A nanobody against 8-oxo-dGTP diphosphatase

An exposed carboxylate is comfortable in water, and a protein that covers it must replace the hydrogen bonds it takes away. This site on 8-oxo-dGTP diphosphatase from Gammaproteobacteria posed that problem across strands and a neighbouring helical surface, where acidic side chains lay among nonpolar ones.

The target sequence was: MSDSTTPTVHVAVGVIKNEQGEIFIAKRLNHQHQGGKWEFPGGKVEQGESVTEALIRELKEECNIAVTDCAPLTVVEHQYRDKRVLLDVWWVLSYTGTARQMEGQEFVWADIAQLDAYQFPDANQPIVDCLMDAQSH

The binder, a nanobody of 119 residues, started as: EVQLVESGGGLVQPGGSLRLSCAASGFNFGNYLMSWVRQAPGKGLEWVATISNLGWLIDYVDSVKGRFTISRDNAKKSLYLQMNSLRAEDTAVYYCARGISRYNLYDYRGQGTLVTVSS

The two are predicted to dock like this:
Amino acid sequence: MSDSTTPTVHVAVGVIKNEQGEIFIAKRLNHQHQGGKWEFPGGKVEQGESVTEALIRELKEECNIAVTDCAPLTVVEHQYRDKRVLLDVWWVLSYTGTARQMEGQEFVWADIAQLDAYQFPDANQPIVDCLMDAQSH
Amino acid sequence: EVQLVESGGGLVQPGGSLRLSCAASGFNFGNYLMSWVRQAPGKGLEWVATISNLGWLIDYVDSVKGRFTISRDNAKKSLYLQMNSLRAEDTAVYYCARGISRYNLYDYRGQGTLVTVSS
């Protein structure tokens, strides 16, 4: 019904944990949509790519890490006025390299217990909630 | 605080139908993937069905495919399970569950509603 002309954007999203159990997040550039809010690294799944291939490619490009193992975490769907976005969220279980932001964004390793101190776009809030709830269980 | 309250269980004959409901409160229901899980007497929990936050992705355990339909109404903060062609092995307490994936057995669930399928 409704969406044959409305594109669905499939986005691979990586939740990267360091040895201290902190989560890698980056601040969106001020001129971008939702500028100044925080985000998890990732990007669009391109034609002919699986979501894990996109995750590996995007995290090498954005964070300078080589993902060696990953597992699904959750899916978050968000309907914008003129497009549909599917956030396909994955744990990065292991990687090589030293993570750093490669695109000029401010980044931090955030304590999961303090993720609520960061502002995220509404579509990312279920990811934050899932991480904080798992910590309290 | 997160609350999930199931209803709609009862006694039904084999081949019959029931519709389970779950009323959610204390969280932004429309942002979360939701599941039904069940526990037969003396058994462990079994995942039954999952629906993503806007309903674009739906999955079922093989034993209920074609008989059960999961749905949600985000405006009413409600999750549903339509159960048709019920069998004795469907007898269980059914729980509404919020999770971080289709493996949401480690997140919040309600108190459950008993479904008994018996002659």
């Amino acid at each position: 019904m409704s969406d044959s002309t409305t594109p669905t954007v499939h986005v691979a999203v990586g939740v990267i944990k360091n040895e201290q159990g902190e989560i890698f997040i980056a601040k969106r550039l001020n001129h971008q949509h939702q500028g100044g809010k925080w985000e998890f690294p990732g990007g669009k799944v391109e034609q002919g790519e699986s979501v894990t291939e996109a995750l590996i490619r995007e995290l090498k490009e954005e964070c300078n890490i080589a993902v060696t193992d990953c597992a699904p975490l959750t899916v978050v769907e968000h309907q914008y006025r003129d497009k549909r976005v599917l956030l396909d969220v994955w744990w990065v279980l292991s990687y090589t390299g030293t993570a750093r932001q490669m695109e000029g964004q401010e980044f931090v390793w955030a304590d999961i217990a303090q993720l609520d101190a960061y502002q995220f776009p509404d579509a990312n809030q279920p990811i934050v909630d899932c991480l904080m709830d798992a910590q309290s269980h | 605080e997160v609350q999930l309250v199931e209803s709609g269980g009862g006694l039904v004959q084999p081949g019959g139908s029931l519709r389970l409901s779950c009323a959610a409160s204390g969280f932004n229901f429309g942002n979360y993937l939701m599941s039904w899980v069940r526990q037969a007497p003396g058994k462990g929990l079994e995942w039954v069905a999952t629906i993503s936050n806007l309903g674009w992705l739906i999955d079922y355990v093989d034993s209920v495919k074609g008989r059960f339909t999961i749905s949600r109404d985000n405006a009413k903060k409600s999750l549903y399970l339509q159960m048709n062609s019920l069998r004795a092995e469907d007898t269980a307490v059914y729980y509404c569950a919020r999770g971080i994936s289709r493996y949401n057995l480690y997140d919040y669930r309600g108190q459950g509603t008993l479904v008994t399928v018996s002659s």

All structures and outcomes here came from computed models of the complex, and none was measured. Numbering is sequential along each chain and follows no antibody scheme. Each variant was made from the best design so far, the current lead, and compared with it.

The first variant changed binder Asn53 to Leu in CDR2, the second binding loop, and was predicted to stick far less tightly. Asn53 had rested against target Glu77 and hydrogen-bonded to its backbone. Leucine's side chain cannot make that bond, which may explain why no reliable bound arrangement emerged.

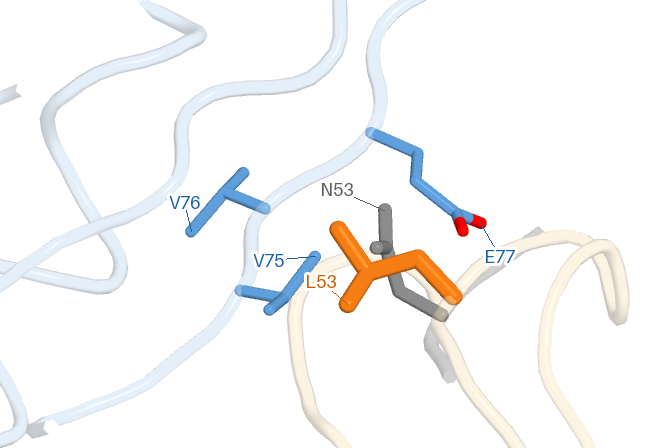
Asn53 to Leu, overlaid on the earlier pose, with the old side chain gray, the new one orange, and target Val75, Val76 and Glu77 blue. Each close-up shows one of several predicted models, with close polar atoms joined by dashes; a bond that most other predictions lack is treated as absent in the text.

Changing binder Trp56 to Asn, also in CDR2, greatly lowered predicted affinity. Trp56 had lain against target Glu77 and Arg84 while its backbone bonded to Glu77. The variant could not be placed with confidence, perhaps because a small amide could not replace the broad indole ring.

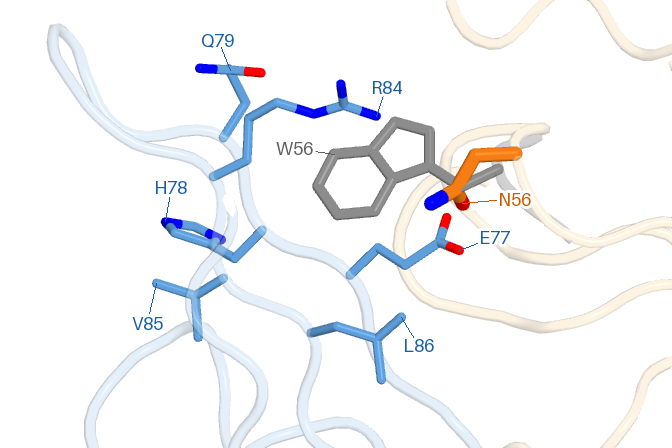
Trp56 to Asn, overlaid on the earlier pose near target Glu77 and Arg84.

The binder was altered by Gly55 to Val and Arg98 to Met, and its modelled grip loosened greatly. Gly55 had only grazed target Glu77, while Arg98 in CDR3 had formed a salt bridge with target Asp133. Crowding CDR2 or removing the charge could each explain the lack of a convincing complex.

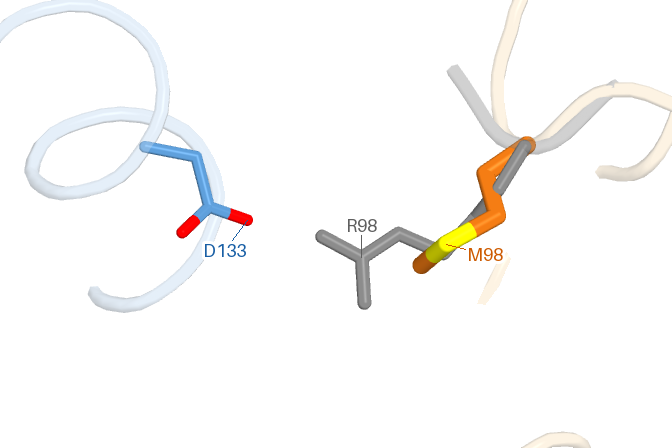
Arg98 to Met, overlaid on the earlier pose beside target Asp133.

Together, Asn28 to His in CDR1 and Tyr103 to Glu in CDR3 were predicted to make the binder stick more tightly. Neither position touched the target consistently before or after, so the contacts did not explain the gain. Both mutations were carried forward in the new lead.

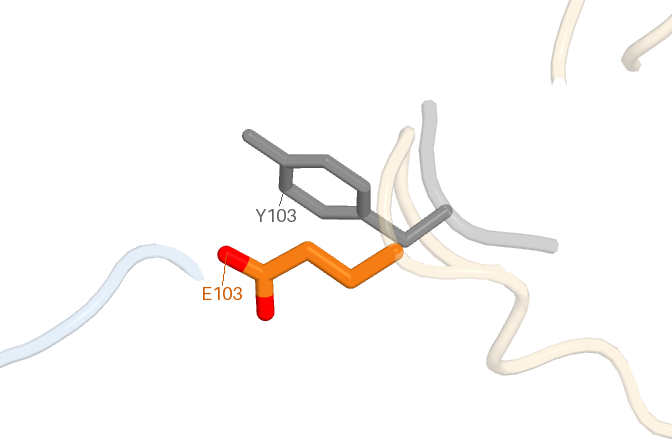
Tyr103 to Glu, with no target residue close enough to draw.

Changing binder Trp56 to Tyr sharply lowered predicted affinity. Tyrosine offered a smaller aromatic ring where tryptophan had met target Glu77 and Arg84, but the binder's placement became uncertain. Aromatic character alone was apparently insufficient.

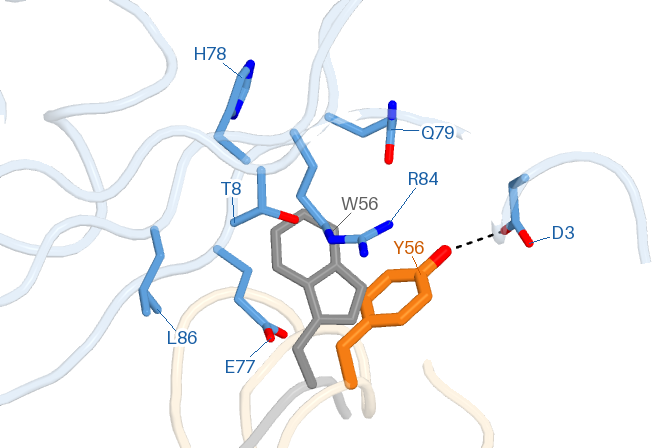
Trp56 to Tyr, with target Glu77, Gln79 and Arg84.

With Trp56 to Pro and Tyr108 to Asn, the binder's computed grip became much looser, and no dependable pose remained. Proline lacks both the indole and the backbone NH that could donate a bond to target Glu77. Tyr108 in CDR3 had merely brushed target Asp133, but its share of the loss could not be separated.

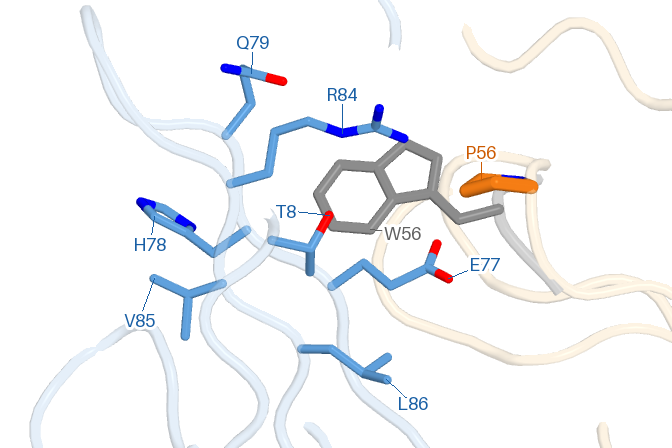
Trp56 to Pro, overlaid on the earlier pose near target Glu77 and Arg84.

Asn31 to Tyr, in CDR1, made the binder stick more tightly in the prediction. Asparagine had touched target Pro126, whereas tyrosine spread across Gln125, Pro126 and Asp129, suggesting that the ring covered the helix better. Elsewhere, the backbone of binder Leu57 gained a bond to target Glu77 and binder Arg102 met target Thr74 and Val75, although binder Asn53 lost contact with target Val76. This variant became the current lead.

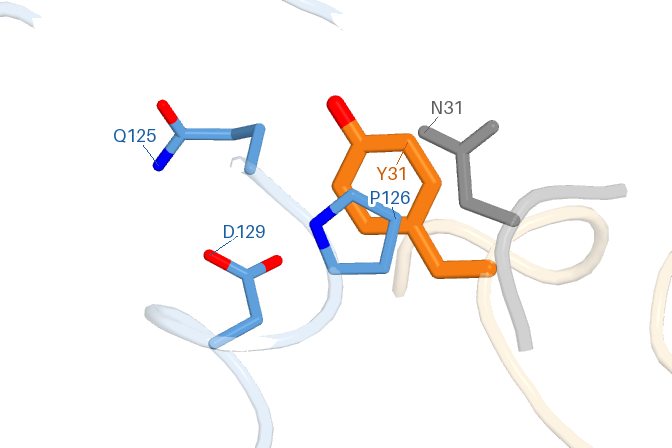
Asn31 to Tyr, with target Gln125, Pro126 and Asp129.

Returning binder Tyr31 to Asn while changing Trp56 to Phe greatly lowered predicted affinity and left no trustworthy pose. The previous lead had docked with Asn31 and differed from this variant only at position 56. Phenylalanine therefore seemed a poor substitute against target Glu77 and Arg84.

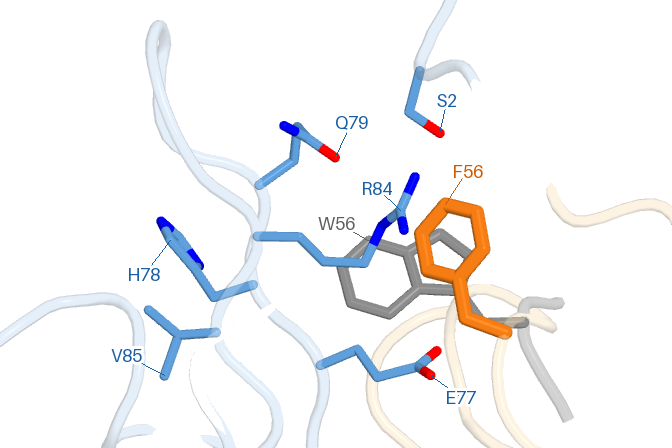
Trp56 to Phe, with target Glu77, Gln79 and Arg84.

The binder was again altered by Trp56 to Asn, now with Tyr31 present, and its modelled grip loosened greatly. Once more it had no credible placement. Broader contact with the helix apparently could not compensate for removing the indole from target Glu77 and Arg84.

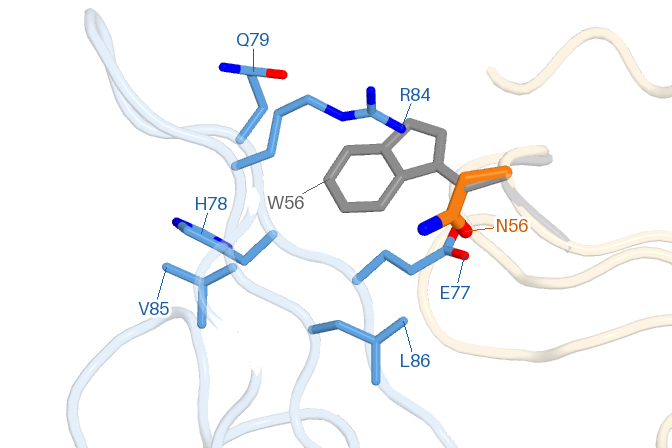
Trp56 to Asn, overlaid on the earlier pose near target Glu77, Gln79 and Arg84.

Ile100 to Arg, in CDR3, was predicted to make the binder stick more tightly. Isoleucine had skimmed target Leu73 and Cys130, and arginine only skimmed Pro72, Thr74 and Val75. However, binder Tyr32, Leu33 and Asn53 gained contact with target Cys130, Val75 and Val76, respectively, while binder Arg102 lost its contacts with target Thr74 and Val75 and its salt bridge to Asp88. The benefit may have come from this resettling of the loops. Arg100 joined the current lead.

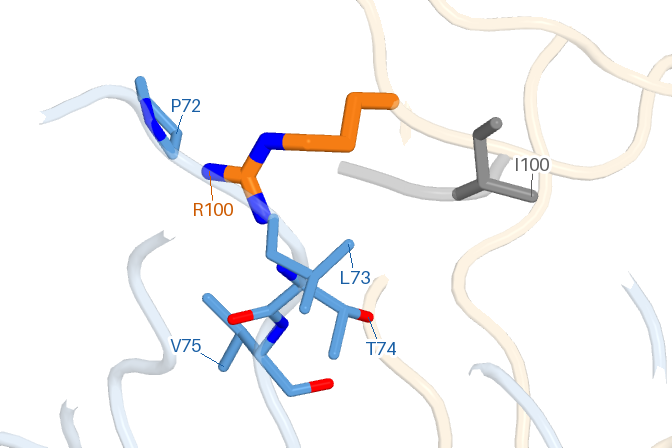
Ile100 to Arg, with the old binder overlaid on the new pose near target Pro72, Leu73, Thr74 and Val75.

Changing binder Arg100 to Asn left predicted affinity about the same. Asparagine made no consistent target contact, so arginine's charge and light touches appeared dispensable, and the earlier gain may have owed more to removing isoleucine. The current lead kept Arg100.

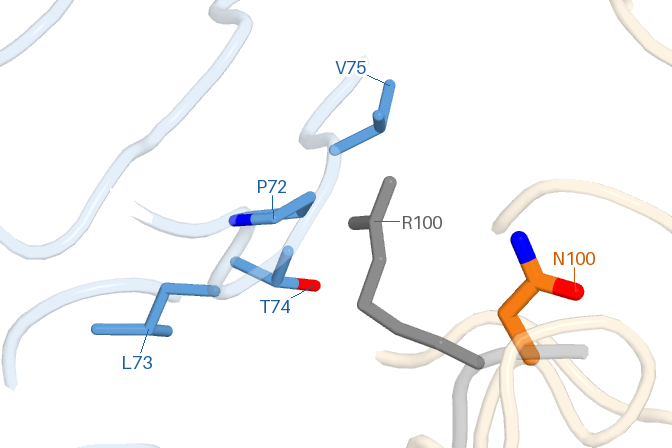
Arg100 to Asn, with target Pro72, Leu73, Thr74 and Val75.

After Leu33 to Gln and Trp56 to Tyr, the binder's computed grip was much looser. In CDR1, Gln33 scarcely reached target Thr74 and Val75, where leucine had supplied nonpolar packing. Tyr56 kept the backbone bond and the contacts with target Glu77 and Arg84, but missed Gln79, which Trp56 reached in the current lead. Binder Gly55 also lost its backbone bond to Glu77. Either mutation could have contributed.

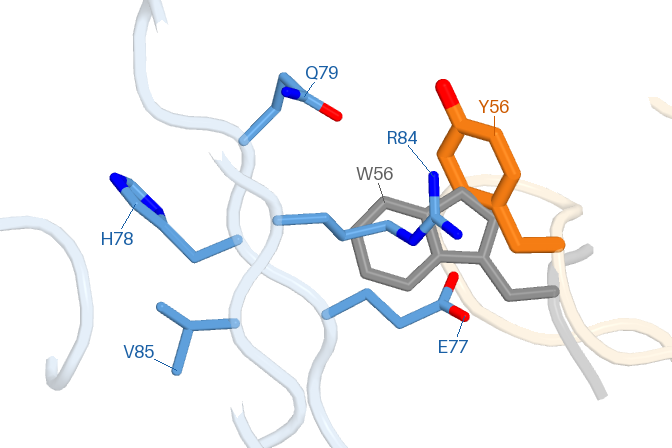
Trp56 to Tyr, with target Glu77, His78, Gln79 and Arg84.

Tyr31 to Arg with Asn53 to Phe was predicted to make the binder stick far less tightly. The pair removed the ring lying on the target helix and the amide bonded to the backbone of target Glu77. The resulting complex was too uncertain to show which mattered more.

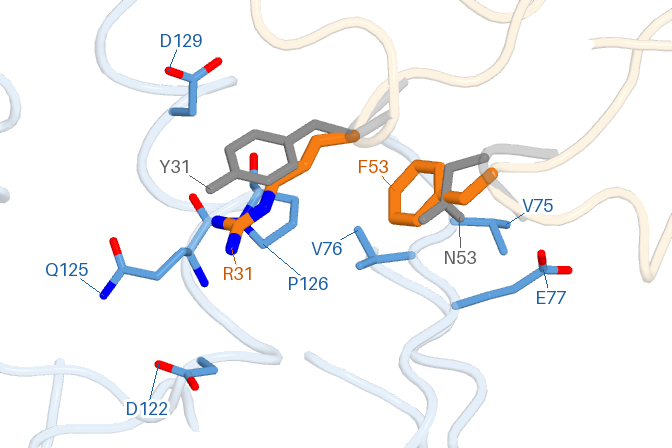
Asn53 to Phe and Tyr31 to Arg, overlaid on the earlier pose near target Val76, Glu77, Pro126 and Asp129.

Changing binder Leu54 to Ile, in CDR2, sharply lowered predicted affinity. Isoleucine preserved the backbone bond and packing with target Glu77 but lost contact with His78. These side chains are isomers, so shape was the likely cause: branching nearer the backbone may have put His78 out of reach.

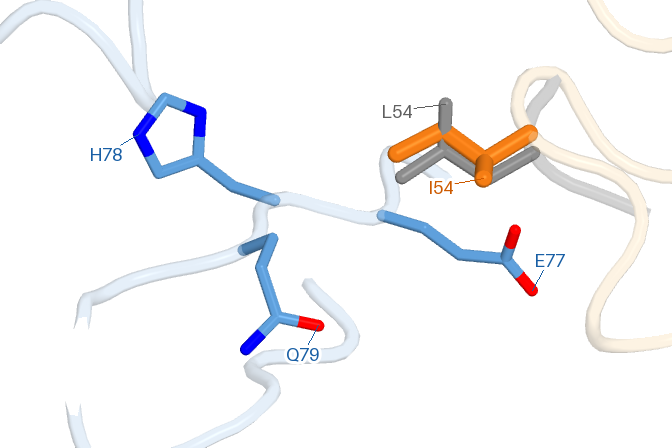
Leu54 to Ile, with target Glu77, His78 and Gln79.

The binder was altered by Gly55 to Asp and Glu103 to Gln, and its modelled grip loosened. Binder positions 55 and 57 lost their backbone bonds to target Glu77, and Trp56 slipped away from target Gln79. Aspartate may have repelled Glu77 or distorted a turn suited to glycine. Position 103 also lost a faint touch on target Pro72, so the cause was not isolated.

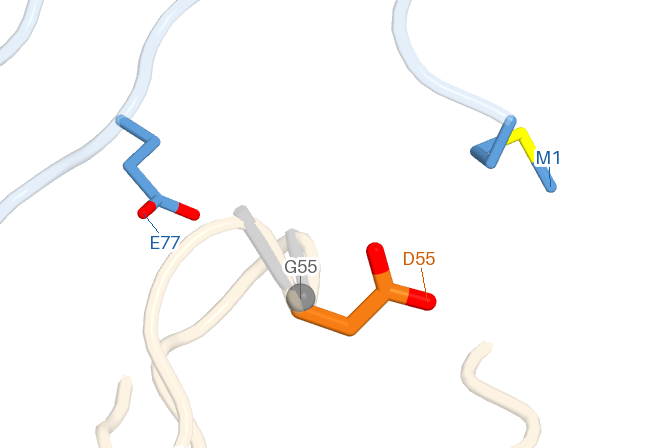
Gly55 to Asp, with target Met1 and Glu77.

Tyr31 to His with Glu103 to Tyr made the binder stick far less tightly in the prediction. His31 touched target Pro126 and hydrogen-bonded to Asp129 but lacked tyrosine's wider packing, and binder Tyr32 switched its hydrogen bond from target Asp129 to Asp133. Tyr103 settled against target Pro72. New contacts thus did not guarantee a better design, though neither mutation could be blamed alone.

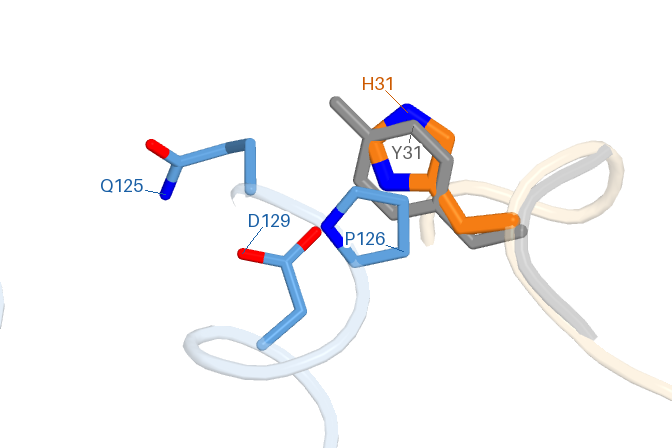
Tyr31 to His, with target Gln125, Pro126 and Asp129.

Changing binder Asn53 to Tyr and Glu103 to Ile greatly lowered predicted affinity, leaving no reliable pose. Asn53 had fitted against target Val76 and Glu77, whereas Glu103 had hardly met Pro72. A bulky ring probably could not reproduce the amide's bond to the target backbone, consistent with the leucine and phenylalanine variants, but Ile103 may also have contributed.

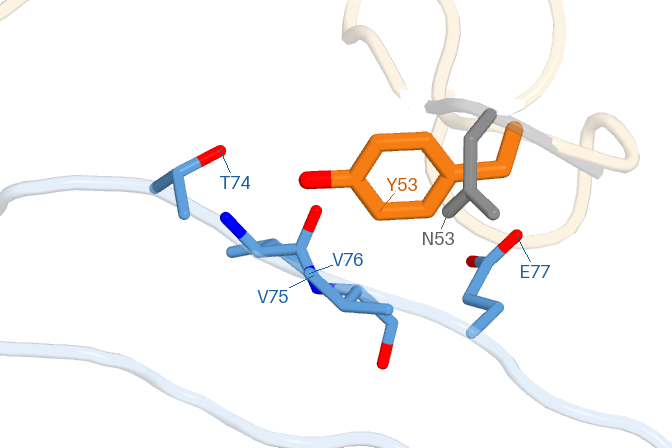
Asn53 to Tyr, overlaid on the earlier pose near target Val75, Val76 and Glu77.

With Ser101 to Gly, in CDR3, the binder's computed grip stayed about as it was. Neither residue made a lasting target contact, which fitted the neutral result. The current lead kept Ser101.

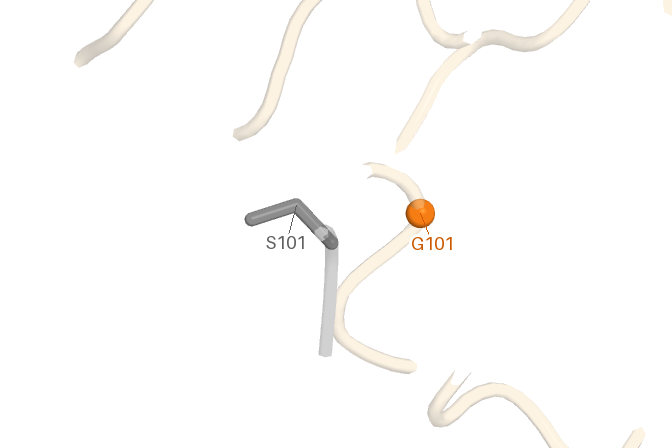
Ser101 to Gly, with no target residue close enough to draw.

The best design overall carried Asn28 to His, Asn31 to Tyr, Ile100 to Arg and Tyr103 to Glu. It was predicted to bind far better than the start, with moderate confidence in its modelled interface.

Its sequence was: EVQLVESGGGLVQPGGSLRLSCAASGFHFGYYLMSWVRQAPGKGLEWVATISNLGWLIDYVDSVKGRFTISRDNAKKSLYLQMNSLRAEDTAVYYCARGRSRENLYDYRGQGTLVTVSS

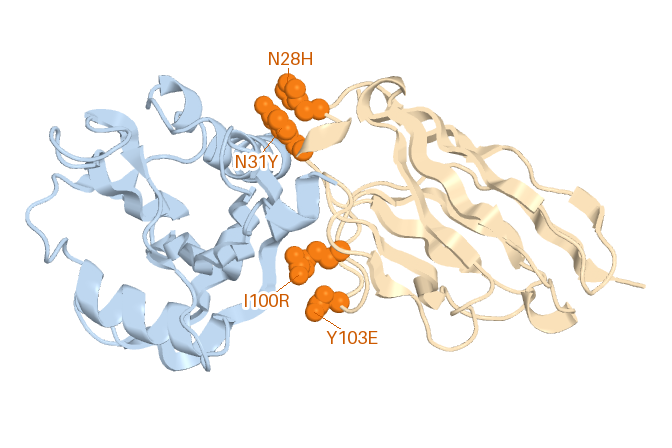
The final complex, with the target pale blue, the binder pale orange and side chains that differ from the start as orange spheres.

The predictions favored, above all, a CDR2 loop fitted around target Glu77. Binder Ser52 and the backbone from Leu54 through Leu57 hydrogen-bonded to this residue, plausibly replacing the water around its carboxylate. The preferred residues were a small amide at 53 to meet the target backbone, leucine at 54 to reach His78, glycine at 55, and tryptophan at 56 to span Glu77, Gln79 and Arg84. Every variant that altered these positions fared worse, although Gly55 was changed only alongside other mutations.

On the target helix, the models favored a broad tyrosine ring at binder position 31. In the final complex, binder His28 and Tyr32 bonded to target Asp129, and binder Arg98 paired with target Asp133. Nonpolar Leu33 of the binder covered target Thr74 and Val75, and binder Tyr108 bonded to target His137, but the separate value of these supporting contacts was not established. Position 100 accepted either arginine or asparagine, and 101 either serine or glycine. The predictions argued against bulky replacements at 53, earlier branching at 54, anything smaller than tryptophan at 56 and, less certainly, added bulk or negative charge at 55.